Client: The site I want to grip makes conflicting demands. Bare glycine backbone, with no side chains to grab, lies near positive charges, while a greasy helical patch sits beside acids. The target is secretion activator protein from Vibrio, perhaps just one domain of it, and the binder is a nanobody.

Target sequence: MNHYDDFFEIIFDRLMESEFNFNNSPQERKHWTGGAVGRGELKGSKYGISAMSYPDQDIINLTKEQAMEIYYYDFYSPFKDEFSIPQCVMFQFLDSVIEHGIHNSVVFLQNALKVKPDGILGSVTIGAMKDAIPHEFVLHFIAERLDFISNYSSGKIHSQKWQERTSRNVKYAVADLKNI

Starting nanobody: QVQLQESGGGLVQPGGSLRLSCAASGLILSFYYMGWFRQAPGKEREFVAMISRRGGTTDYADSVKGRFTISRDNGKNTVYLQMDSLKPEDTAVYYCAAQIDIEFDWTNPDEYSSWGQGTQVTVSS

Here is the predicted structure of the unmutated complex.
């Protein structure tokens, strides 16, 4: 079993500050293993891990340690090692992926880098990330995410929890930029 | 650019077999859910099979379950559809599709972001 690097452990602790309690509300398609409401089994979600994404996972009995392994091997390690997402933006990107999915989060990266926002982490996007100035990249990423959220027809942008999460994430960006 | 390219279609007799391949350039398929869809003349594109990013989960349309097998070789950046016990009803253009997101309705073609050009499969006596 690989030992996680220290930065991933910091990222995971930050991600878990959101309350990801077990939830199996039957109205949400992500709680169903078959990809739609009423299809397959209703297994719910926990730690941000959903039955839709992991239909063979025993969601209700999922431990925090098992969730940490899923986040590391299926998200953090590939994005760090194969897609070269830099440490300065890694937390912001992963926090975005949990809320908005990979496609939308890649679009936020691409808009922040001013490359074509096709949702594909290809050589053009990877090259642009290598050339990016870290503080500009991180701040533009956060701005693109906030612009996306402001266009939702929902109460999320107005909730106290969302405002607190946004403020916390900006403070974490400062911390992540200090090591550059 | 992302390109998905199907191959392996052709003419086959009922009861025969074909193996379709979907090769990718411009994306790393190991990060994508992959699907196979088919479209018969005058009909809408319909779900055939899906395989998850690492191959741990598969799903099939009821009409092909037990006869078709989806698989992936991430080292070759390729997805396969093994089609056995072929029937005339399987005649269609077969398309591969890719989606990077993991919370989507994989049976809905509108939720896939990348598509191949298709390969014709014809089952006739």
């Amino acid at each position: 079993m690989n030992h996680y690097d220290d930065f991933f452990e910091i990222i995971f602790d930050r991600l878990m500050e959101s309350e990801f309690n077990f939830n199996n509300s039957p109205q949400e398609r992500k709680h169903w293993t078959g990809g739609a409401v009423g299809r397959g089994e209703l297994k719910g979600s926990k730690y941000g891990i959903s039955a839709m994404s992991y239909p063979d996972q025993d969601i209700i009995n999922l431990t925090k340690e098992q969730a940490m392994e899923i986040y590391y091997y299926d998200f953090y390690s590939p994005f760090k090692d194969e897609f070269s997402i830099p440490q300065c933006v890694m937390f912001q990107f992963l926090d975005s992926v949990i809320e908005h999915g990979i496609h939308n989060s890649v679009v936020f990266l691409q808009n922040a880098l001013k490359v074509k926002p096709d949702g594909i982490l290809g050589s053009v996007t990877i090259g642009a990330m290598k050339d990016a100035i870290p503080h500009e990249f991180v701040l533009h990423f956060i701005a693109e995410r906030l612009d996306f959220i402001s266009n939702y027809s929902s109460g999320k942008i107005h909730s106290q929890k969302w405002q607190e999460r946004t403020s916390r994430n900006v403070k974490y960006a400062v911390a992540d930029l200090k090591n550059i | 650019q992302v390109q998905l390219q199907e191959s392996g279609g052709g003419l086959v007799q009922p009861g025969g077999s074909l193996r379709l391949s979907c090769a990718a350039s411009g994306l790393i398929l190991s990060f994508y859910y992959m699907g196979w869809f088919r479209q018969a003349p005058g009909k809408e594109r319909e779900f055939v099979a899906m395989i998850s990013r690492r191959g741990g989960t598969t799903d099939y349309a009821d009409s092909v379950k037990g006869r078709f097998t989806i698989s992936r070789d991430n080292g070759k950046n390729t997805v396969y559809l093994q089609m056995d016990s072929l029937k005339p009803e399987d005649t269609a253009v077969y398309y591969c599709a890719a989606q990077i997101d993991i919370e989507f309705d994989w049976t809905n073609p509108d939720e896939y972001s990348s598509w191949g050009q298709g390969t014709q499969v014809t089952v006739s006596s």

Consultant: The binder needs a different kind of side chain for each patch. In the starting model, the first binding loop meets the greasy helices, the second meets target Asp74, and the long third loop covers the glycines and positive charges. Numbering runs straight along each chain. Structures and binding effects alike are calculated here, not measured, so whether any design really binds is unknown.

Client: Round one makes three replacements in the nanobody: tryptophan in place of Arg53, tyrosine in place of Glu103 and aspartate in place of Thr107. Should I expect them to leave binding to the target intact, or change it?

Consultant: Change it, much for the worse, by prediction. In the start, Arg53 in the second loop hydrogen-bonds the backbone of target Asp74. In the third loop, Glu103 lies against target Lys30 and hydrogen-bonds Ser50, while Thr107 hydrogen-bonds Arg39. The model places none of the newcomers reliably. Losing Glu103's negative charge beside Lys30 may contribute, but the three effects can't be separated. The start remains the current lead.

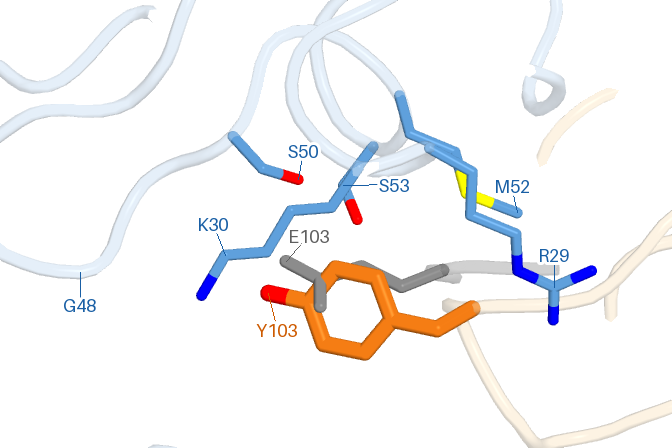
Tyrosine in place of Glu103, near target Lys30, Ser50 and Met52; the old side chain is gray, the new one orange and the target's residues blue. Only one of the repeated predictions is pictured each time, with dashes for its possible hydrogen bonds; the description keeps to bonds found in a majority of the models.

Client: Round two puts lysine in place of Tyr33, in the first loop, and threonine in place of Ile102, in the third. What happens to affinity for the target?

Consultant: Predicted affinity rises. Tyr33 hydrogen-bonds the backbone of target Ser53; Lys33 does the same to the backbone of Met52 instead. Ile102 packs against Ser53 and Phe75, with a hydrogen bond from its own backbone to Ser53. Thr102 gives up Phe75 but still packs against Ser53 and hydrogen-bonds it. Threonine's polar side chain probably suits that serine better than isoleucine's. Binder Thr57 also gains a hydrogen bond to target Asp56. The credit is shared, and both replacements carry forward.

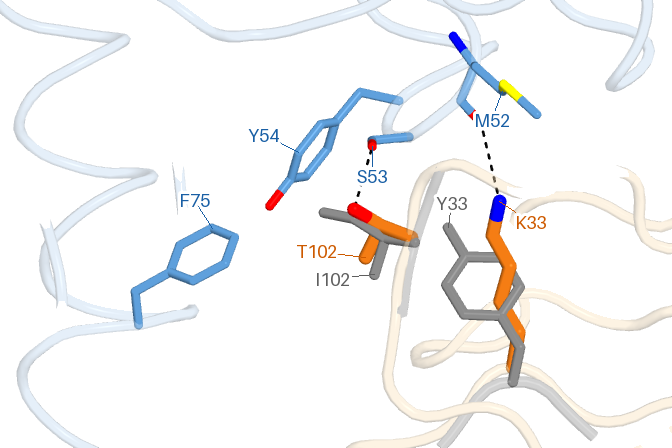
Lysine in place of Tyr33 and threonine in place of Ile102, near target Met52, Ser53 and Phe75.

Client: Round three changes two third-loop residues: lysine in place of Asp101 and glutamine in place of Trp106. Does that strengthen how the binder holds onto the target?

Consultant: No, binding is predicted to get much weaker. Asp101 packs against target Gly101 and Ile102, and its side chain hydrogen-bonds the backbone of Ile102 and His103. Trp106 covers Thr33, Gly34 and Gly35. Neither replacement settles into a dependable position. Glutamine lacks tryptophan's broad aromatic surface, a plausible part of the loss, though lysine's share is unknown. The round-two design stays the current lead.

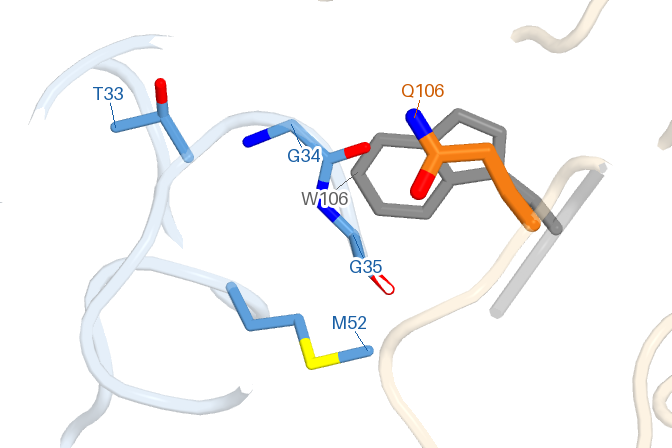
Glutamine in place of Trp106, laid onto the earlier design's pose, near target Thr33, Gly34 and Gly35.

Client: Round four combines glutamine in place of Phe31, asparagine in place of Gly56 and valine in place of Ile100. How does this change binding?

Consultant: It erodes predicted binding badly. First-loop Phe31 packs against target Pro78 and Phe83; third-loop Ile100 packs against Ile102 and His103. Gly56, in the second loop, only grazes target Asp56. All three new residues are modelled without confidence. Polar glutamine is probably a poor match for the greasy patch, but the trio can't be untangled. The current lead is unchanged.

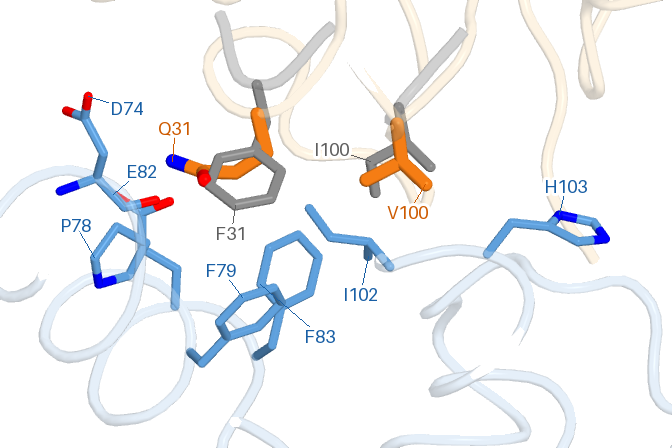
Glutamine in place of Phe31 and valine in place of Ile100, near target Pro78, Phe83, Ile102 and His103.

Client: In round five, tyrosine goes in place of Ile28 and isoleucine in place of Asp101. Should I expect binding to stay intact, or change?

Consultant: Change, and strongly for the worse, on the computed ranking. Ile28, in the first loop, packs against target Phe83. Asp101 touches Gly101 and Ile102 and hydrogen-bonds backbone at Ile102 and His103. The model gives no trustworthy placement for either newcomer. Isoleucine has neither aspartate's charge nor its hydrogen-bonding side chain, which may matter here, though Tyr28 could also be to blame. Neither replacement is kept.

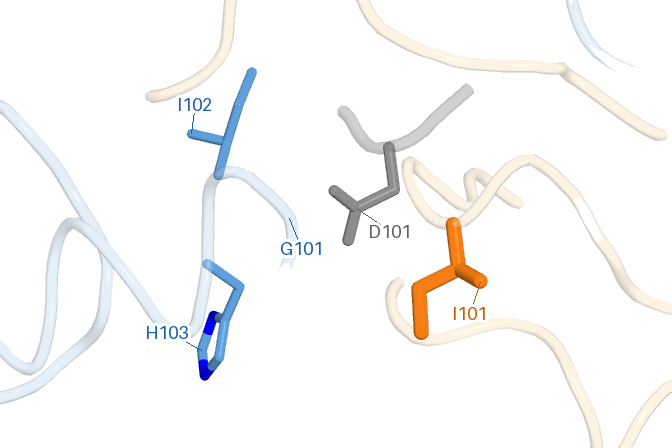
Isoleucine in place of Asp101, near target Gly101, Ile102 and His103.

Client: Round six has asparagine in place of Arg53 and aspartate in place of Phe104. What happens to affinity?

Consultant: It falls a long way, according to the predictions. Arg53 hydrogen-bonds the backbone of target Asp74, whereas third-loop Phe104 merely brushes Arg29, Gly35 and Met52. Both replacements end up in uncertain positions. Asparagine is shorter than arginine and lacks its positive charge, a possible reason, but Asp104 may share the blame. The current lead holds.

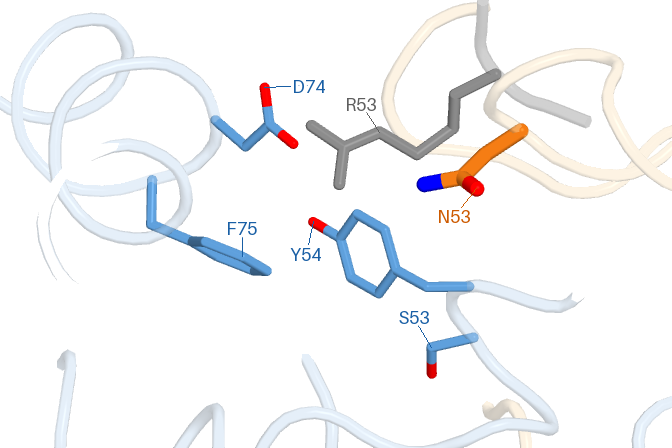
Asparagine in place of Arg53, near target Ser53, Asp74 and Phe75.

Client: Round seven makes one replacement, glutamine in place of Trp106. Does it strengthen the hold?

Consultant: No, the hold is predicted to become far weaker. Trp106 packs against target Thr33, Gly34 and Gly35, while Gln106 only skims Gly34 and Arg39. The likely reason is lost aromatic surface over the glycines. This isolates one half of round three: changing Trp106 is enough by itself for a large predicted drop. Trp106 stays.

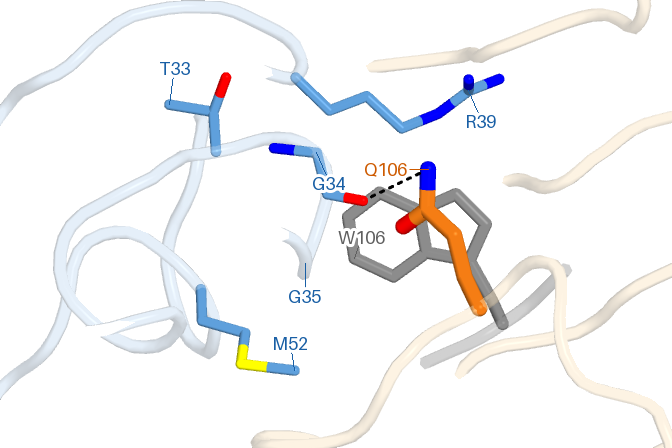
Glutamine in place of Trp106, near target Thr33, Gly34, Gly35 and Arg39.

Client: Round eight is also single: isoleucine in place of Glu103. How does it change binding?

Consultant: It sharply erodes binding, by prediction. Glu103 packs against target Lys30 and Met52 and hydrogen-bonds Ser50; Ile103 has no reliable pose. Isoleucine can offer neither a negative charge to Lys30 nor a side-chain hydrogen bond to Ser50, which probably explains the fall. The current lead keeps Glu103.

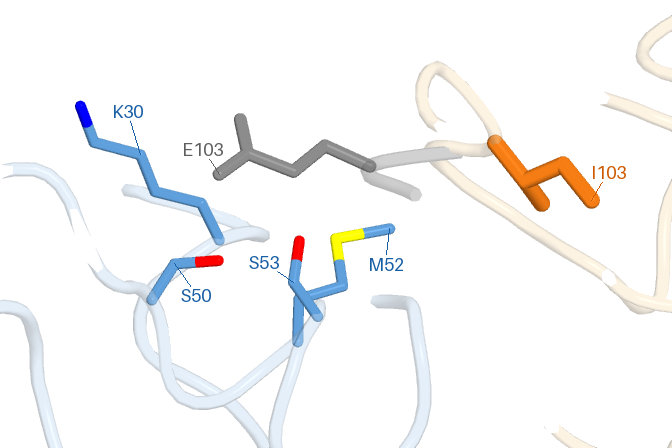
Isoleucine in place of Glu103, laid onto the earlier design's pose, near target Lys30, Ser50 and Met52.

Client: Round nine places glycine in place of Glu103, leucine in place of Phe104 and valine in place of Glu111, all in the third loop. Intact, or changed?

Consultant: Changed, with much weaker binding expected. Glu103 has the contacts just described, Phe104 has only glancing ones, and Glu111 forms a salt bridge with target Arg29. None of the replacements is positioned convincingly. Two negative charges facing a positive patch disappear, a probable cause, though the individual shares are unknown. All three are dropped.

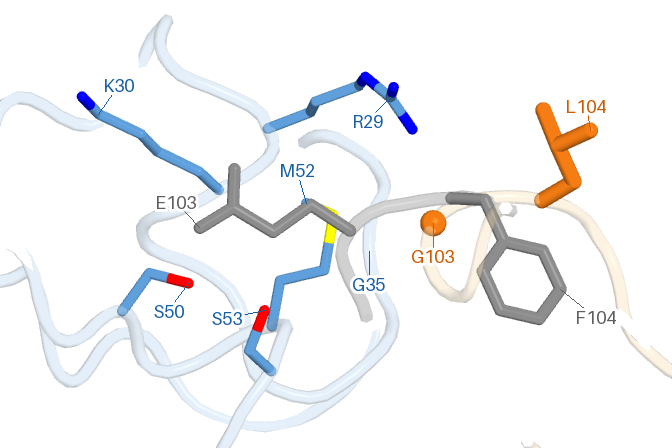
Glycine in place of Glu103 and leucine in place of Phe104, near target Arg29, Lys30, Ser50 and Met52.

Client: Round ten puts asparagine in place of Gln99, at the start of the third loop. What happens to affinity?

Consultant: Predicted affinity rises. Neither Gln99 nor Asn99 makes a steady contact with the target, so the contacts don't explain the gain. Asn99 joins the current lead.

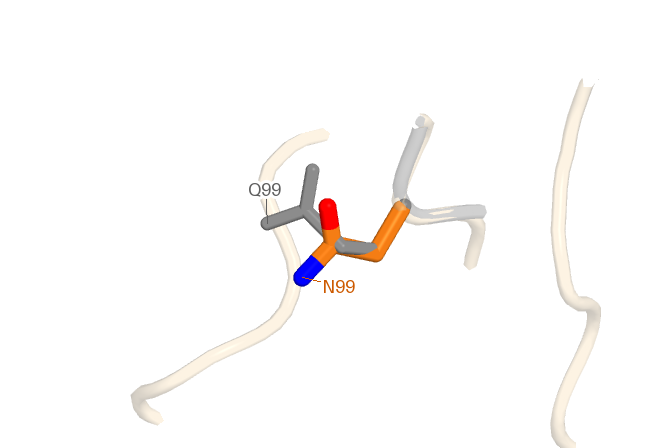
Asparagine in place of Gln99, with no target residue close enough to be drawn.

Client: Round eleven uses asparagine twice, in place of Asp105 and of Trp106. Does the binder hold on more strongly?

Consultant: No, much less strongly in the predictions. Asp105 forms a salt bridge with target Arg39, and Trp106 packs over Thr33, Gly34 and Gly35. Both asparagines are poorly resolved in the model. Asparagine lacks tryptophan's aromatic surface, in keeping with round seven; what Asp105 adds to the loss stays open. The current lead is retained.

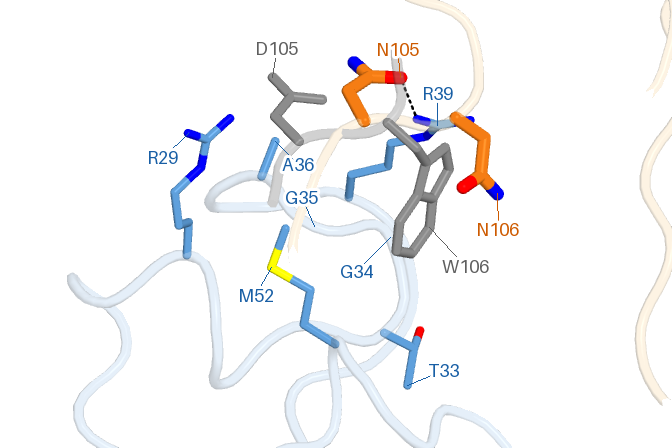
Asparagine in place of Asp105 and of Trp106, near target Thr33, Gly34, Gly35 and Arg39.

Client: Round twelve combines threonine in place of Ile28, isoleucine in place of Phe31 and valine in place of Ile100. What does that do to binding?

Consultant: It boosts predicted binding. Ile28 only grazes target Glu82 and Phe83, while Thr28 packs against Phe83. Phe31 touches Pro78, Glu82 and Phe83; Ile31 packs against Phe79 and Phe83. Val100 keeps Ile100's contacts with Ile102 and His103. Nearby, binder Ser30 gains a hydrogen bond to Glu82. Ile31 probably works because it stays nonpolar against the greasy patch, but the gain belongs to the set. All three carry forward.

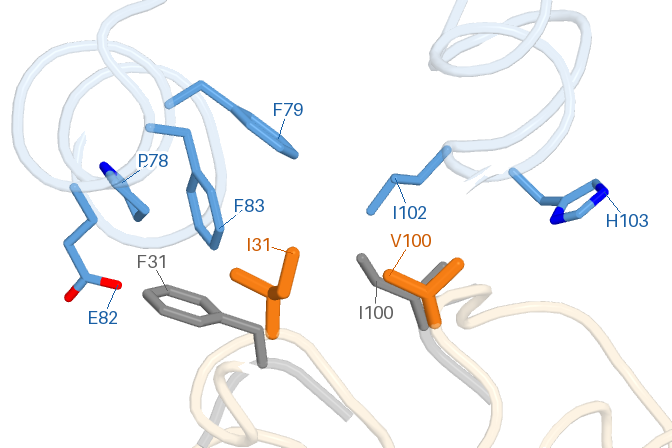
Isoleucine in place of Phe31 and valine in place of Ile100, near target Phe79, Phe83, Ile102 and His103.

Client: Round thirteen has histidine in place of Thr102 and aspartate in place of Glu103. Should I expect a change?

Consultant: Yes, a large one for the worse, as modelled. His102 packs against target Ser53 and Phe75 but loses Thr102's hydrogen bond to Ser53. Asp103 hydrogen-bonds Ser50 and Ser53 but no longer packs against Lys30. Aspartate keeps the charge yet is shorter, so it may not reach Lys30 as well. The two effects remain tangled, and the current lead stands.

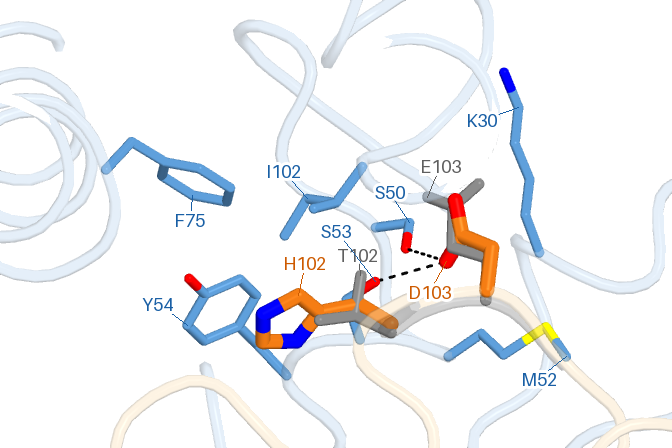
Histidine in place of Thr102 and aspartate in place of Glu103, near target Lys30, Ser50, Ser53 and Phe75.

Client: In round fourteen, glutamine goes in place of both Asp101 and Phe104. Where does affinity go?

Consultant: Far down, by prediction. Asp101 packs against target Gly101 and hydrogen-bonds the backbone of Ile102 and His103; Phe104 has only slight contacts. Neither glutamine is placed with confidence. Glutamine is polar but lacks aspartate's negative charge, which may be what counts, although the change at Phe104 clouds the reading. Neither is adopted.

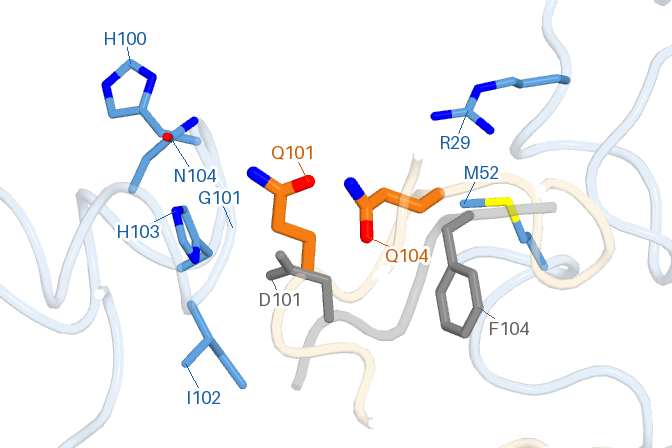
Glutamine in place of Asp101 and of Phe104, near target Met52, Gly101, Ile102 and His103.

Client: Round fifteen puts serine in place of Arg54, in the second loop, and leucine in place of Phe104. Any stronger?

Consultant: No, far weaker on the computed ranking. Arg54 forms a salt bridge with target Asp74, and uncharged serine cannot. That is a likely contributor, but Leu104 changes too, and the model is unsure of both positions. The current lead keeps Arg54 and Phe104.

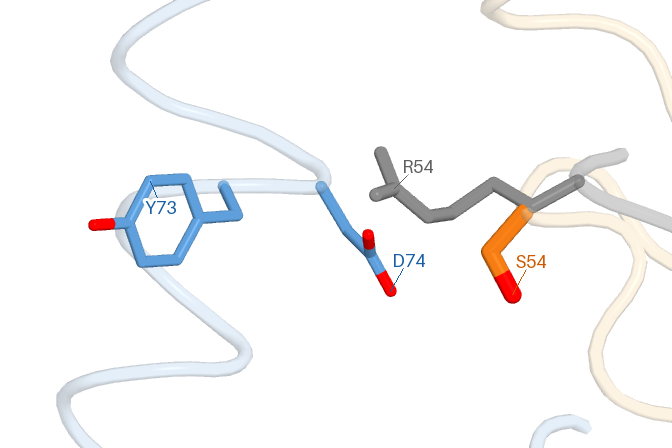
Serine in place of Arg54, near target Tyr73 and Asp74.

Client: Round sixteen sets tyrosine in place of Ser30 and glutamate in place of Asp105. What is the effect, briefly?

Consultant: A severe predicted loss of binding. Ser30 hydrogen-bonds target Glu82, and Asp105 pairs with Arg39; both contacts become uncertain. Glutamate keeps the negative charge, so charge alone doesn't explain the result. Both newcomers are larger, and size may be the problem, but the contacts don't settle which one matters. Both are rejected.

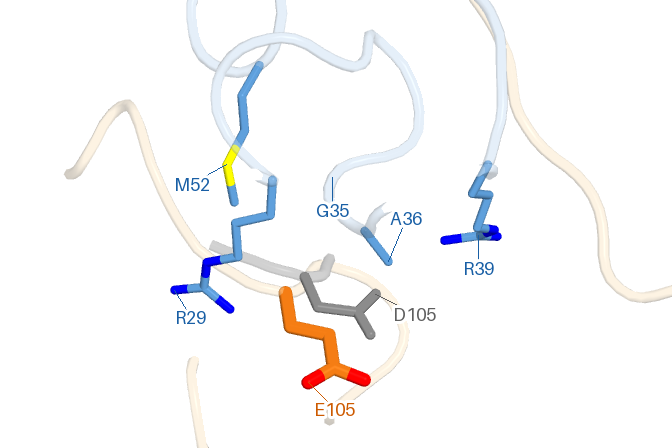
Glutamate in place of Asp105, near target Arg29, Gly35 and Arg39.

Client: Round seventeen tests tryptophan in place of Arg53 by itself. Intact, or changed?

Consultant: Changed, and predicted to be much worse. Arg53's hydrogen bond to the backbone of target Asp74 gives way to Trp53 packing against that residue, and binder Asp101 loses its packing against Gly101. Tryptophan lacks the positive charge that arginine brings to an acidic neighbour, a plausible reason. Arg53 stays.

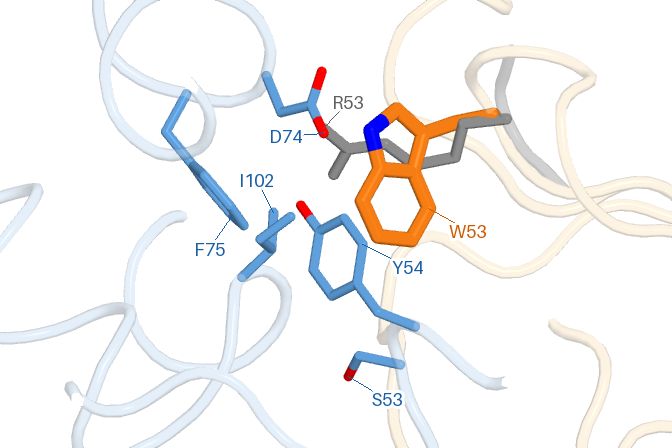
Tryptophan in place of Arg53, near target Ser53, Asp74 and Phe75.

Client: Which design stands at the end?

Consultant: The round-twelve lead, predicted to bind far more strongly than the start, with a confidently modelled interface. It carries Thr28, Ile31, Lys33, Asn99, Val100 and Thr102.

Final nanobody: QVQLQESGGGLVQPGGSLRLSCAASGLTLSIYKMGWFRQAPGKEREFVAMISRRGGTTDYADSVKGRFTISRDNGKNTVYLQMDSLKPEDTAVYYCAANVDTEFDWTNPDEYSSWGQGTQVTVSS

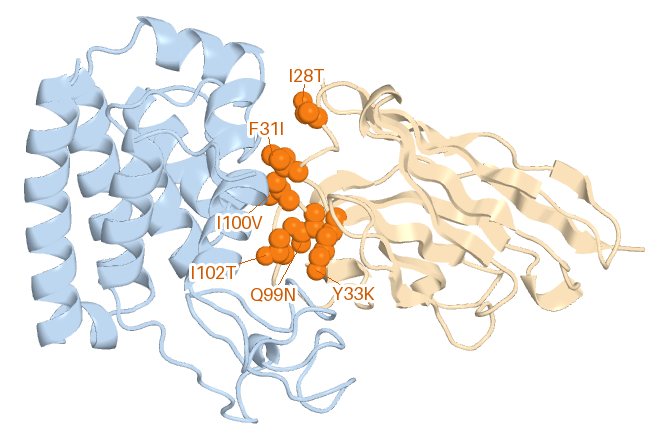
The whole final complex, target pale blue and binder pale orange, with the side chains that differ from the start as orange spheres.

Client: What, then, does this target want from a binder?

Consultant: The predictions favor an aromatic tryptophan at 106 over the target's glycines, and glutamate at 103 for Lys30 and Ser50. Single replacements support both, as they do arginine at 53 beside Asp74. Support is less direct for arginine at 54, aspartate at 101 and 105, and glutamate at 111, because those positions changed only in company. Keep their charges, and note that even glutamate for Asp105 came with a predicted loss. Against the greasy helices, small or nonpolar side chains at 28, 31 and 100 look favorable as a set, with serine at 30 reaching Glu82. Threonine at 102 suits Ser53, alongside lysine at 33. Avoid trading away the charged residues or Trp106, and be wary of polar glutamine at 31. Phe104 is best left alone, though its role is unproven, and the benefit of asparagine at 99 remains unexplained.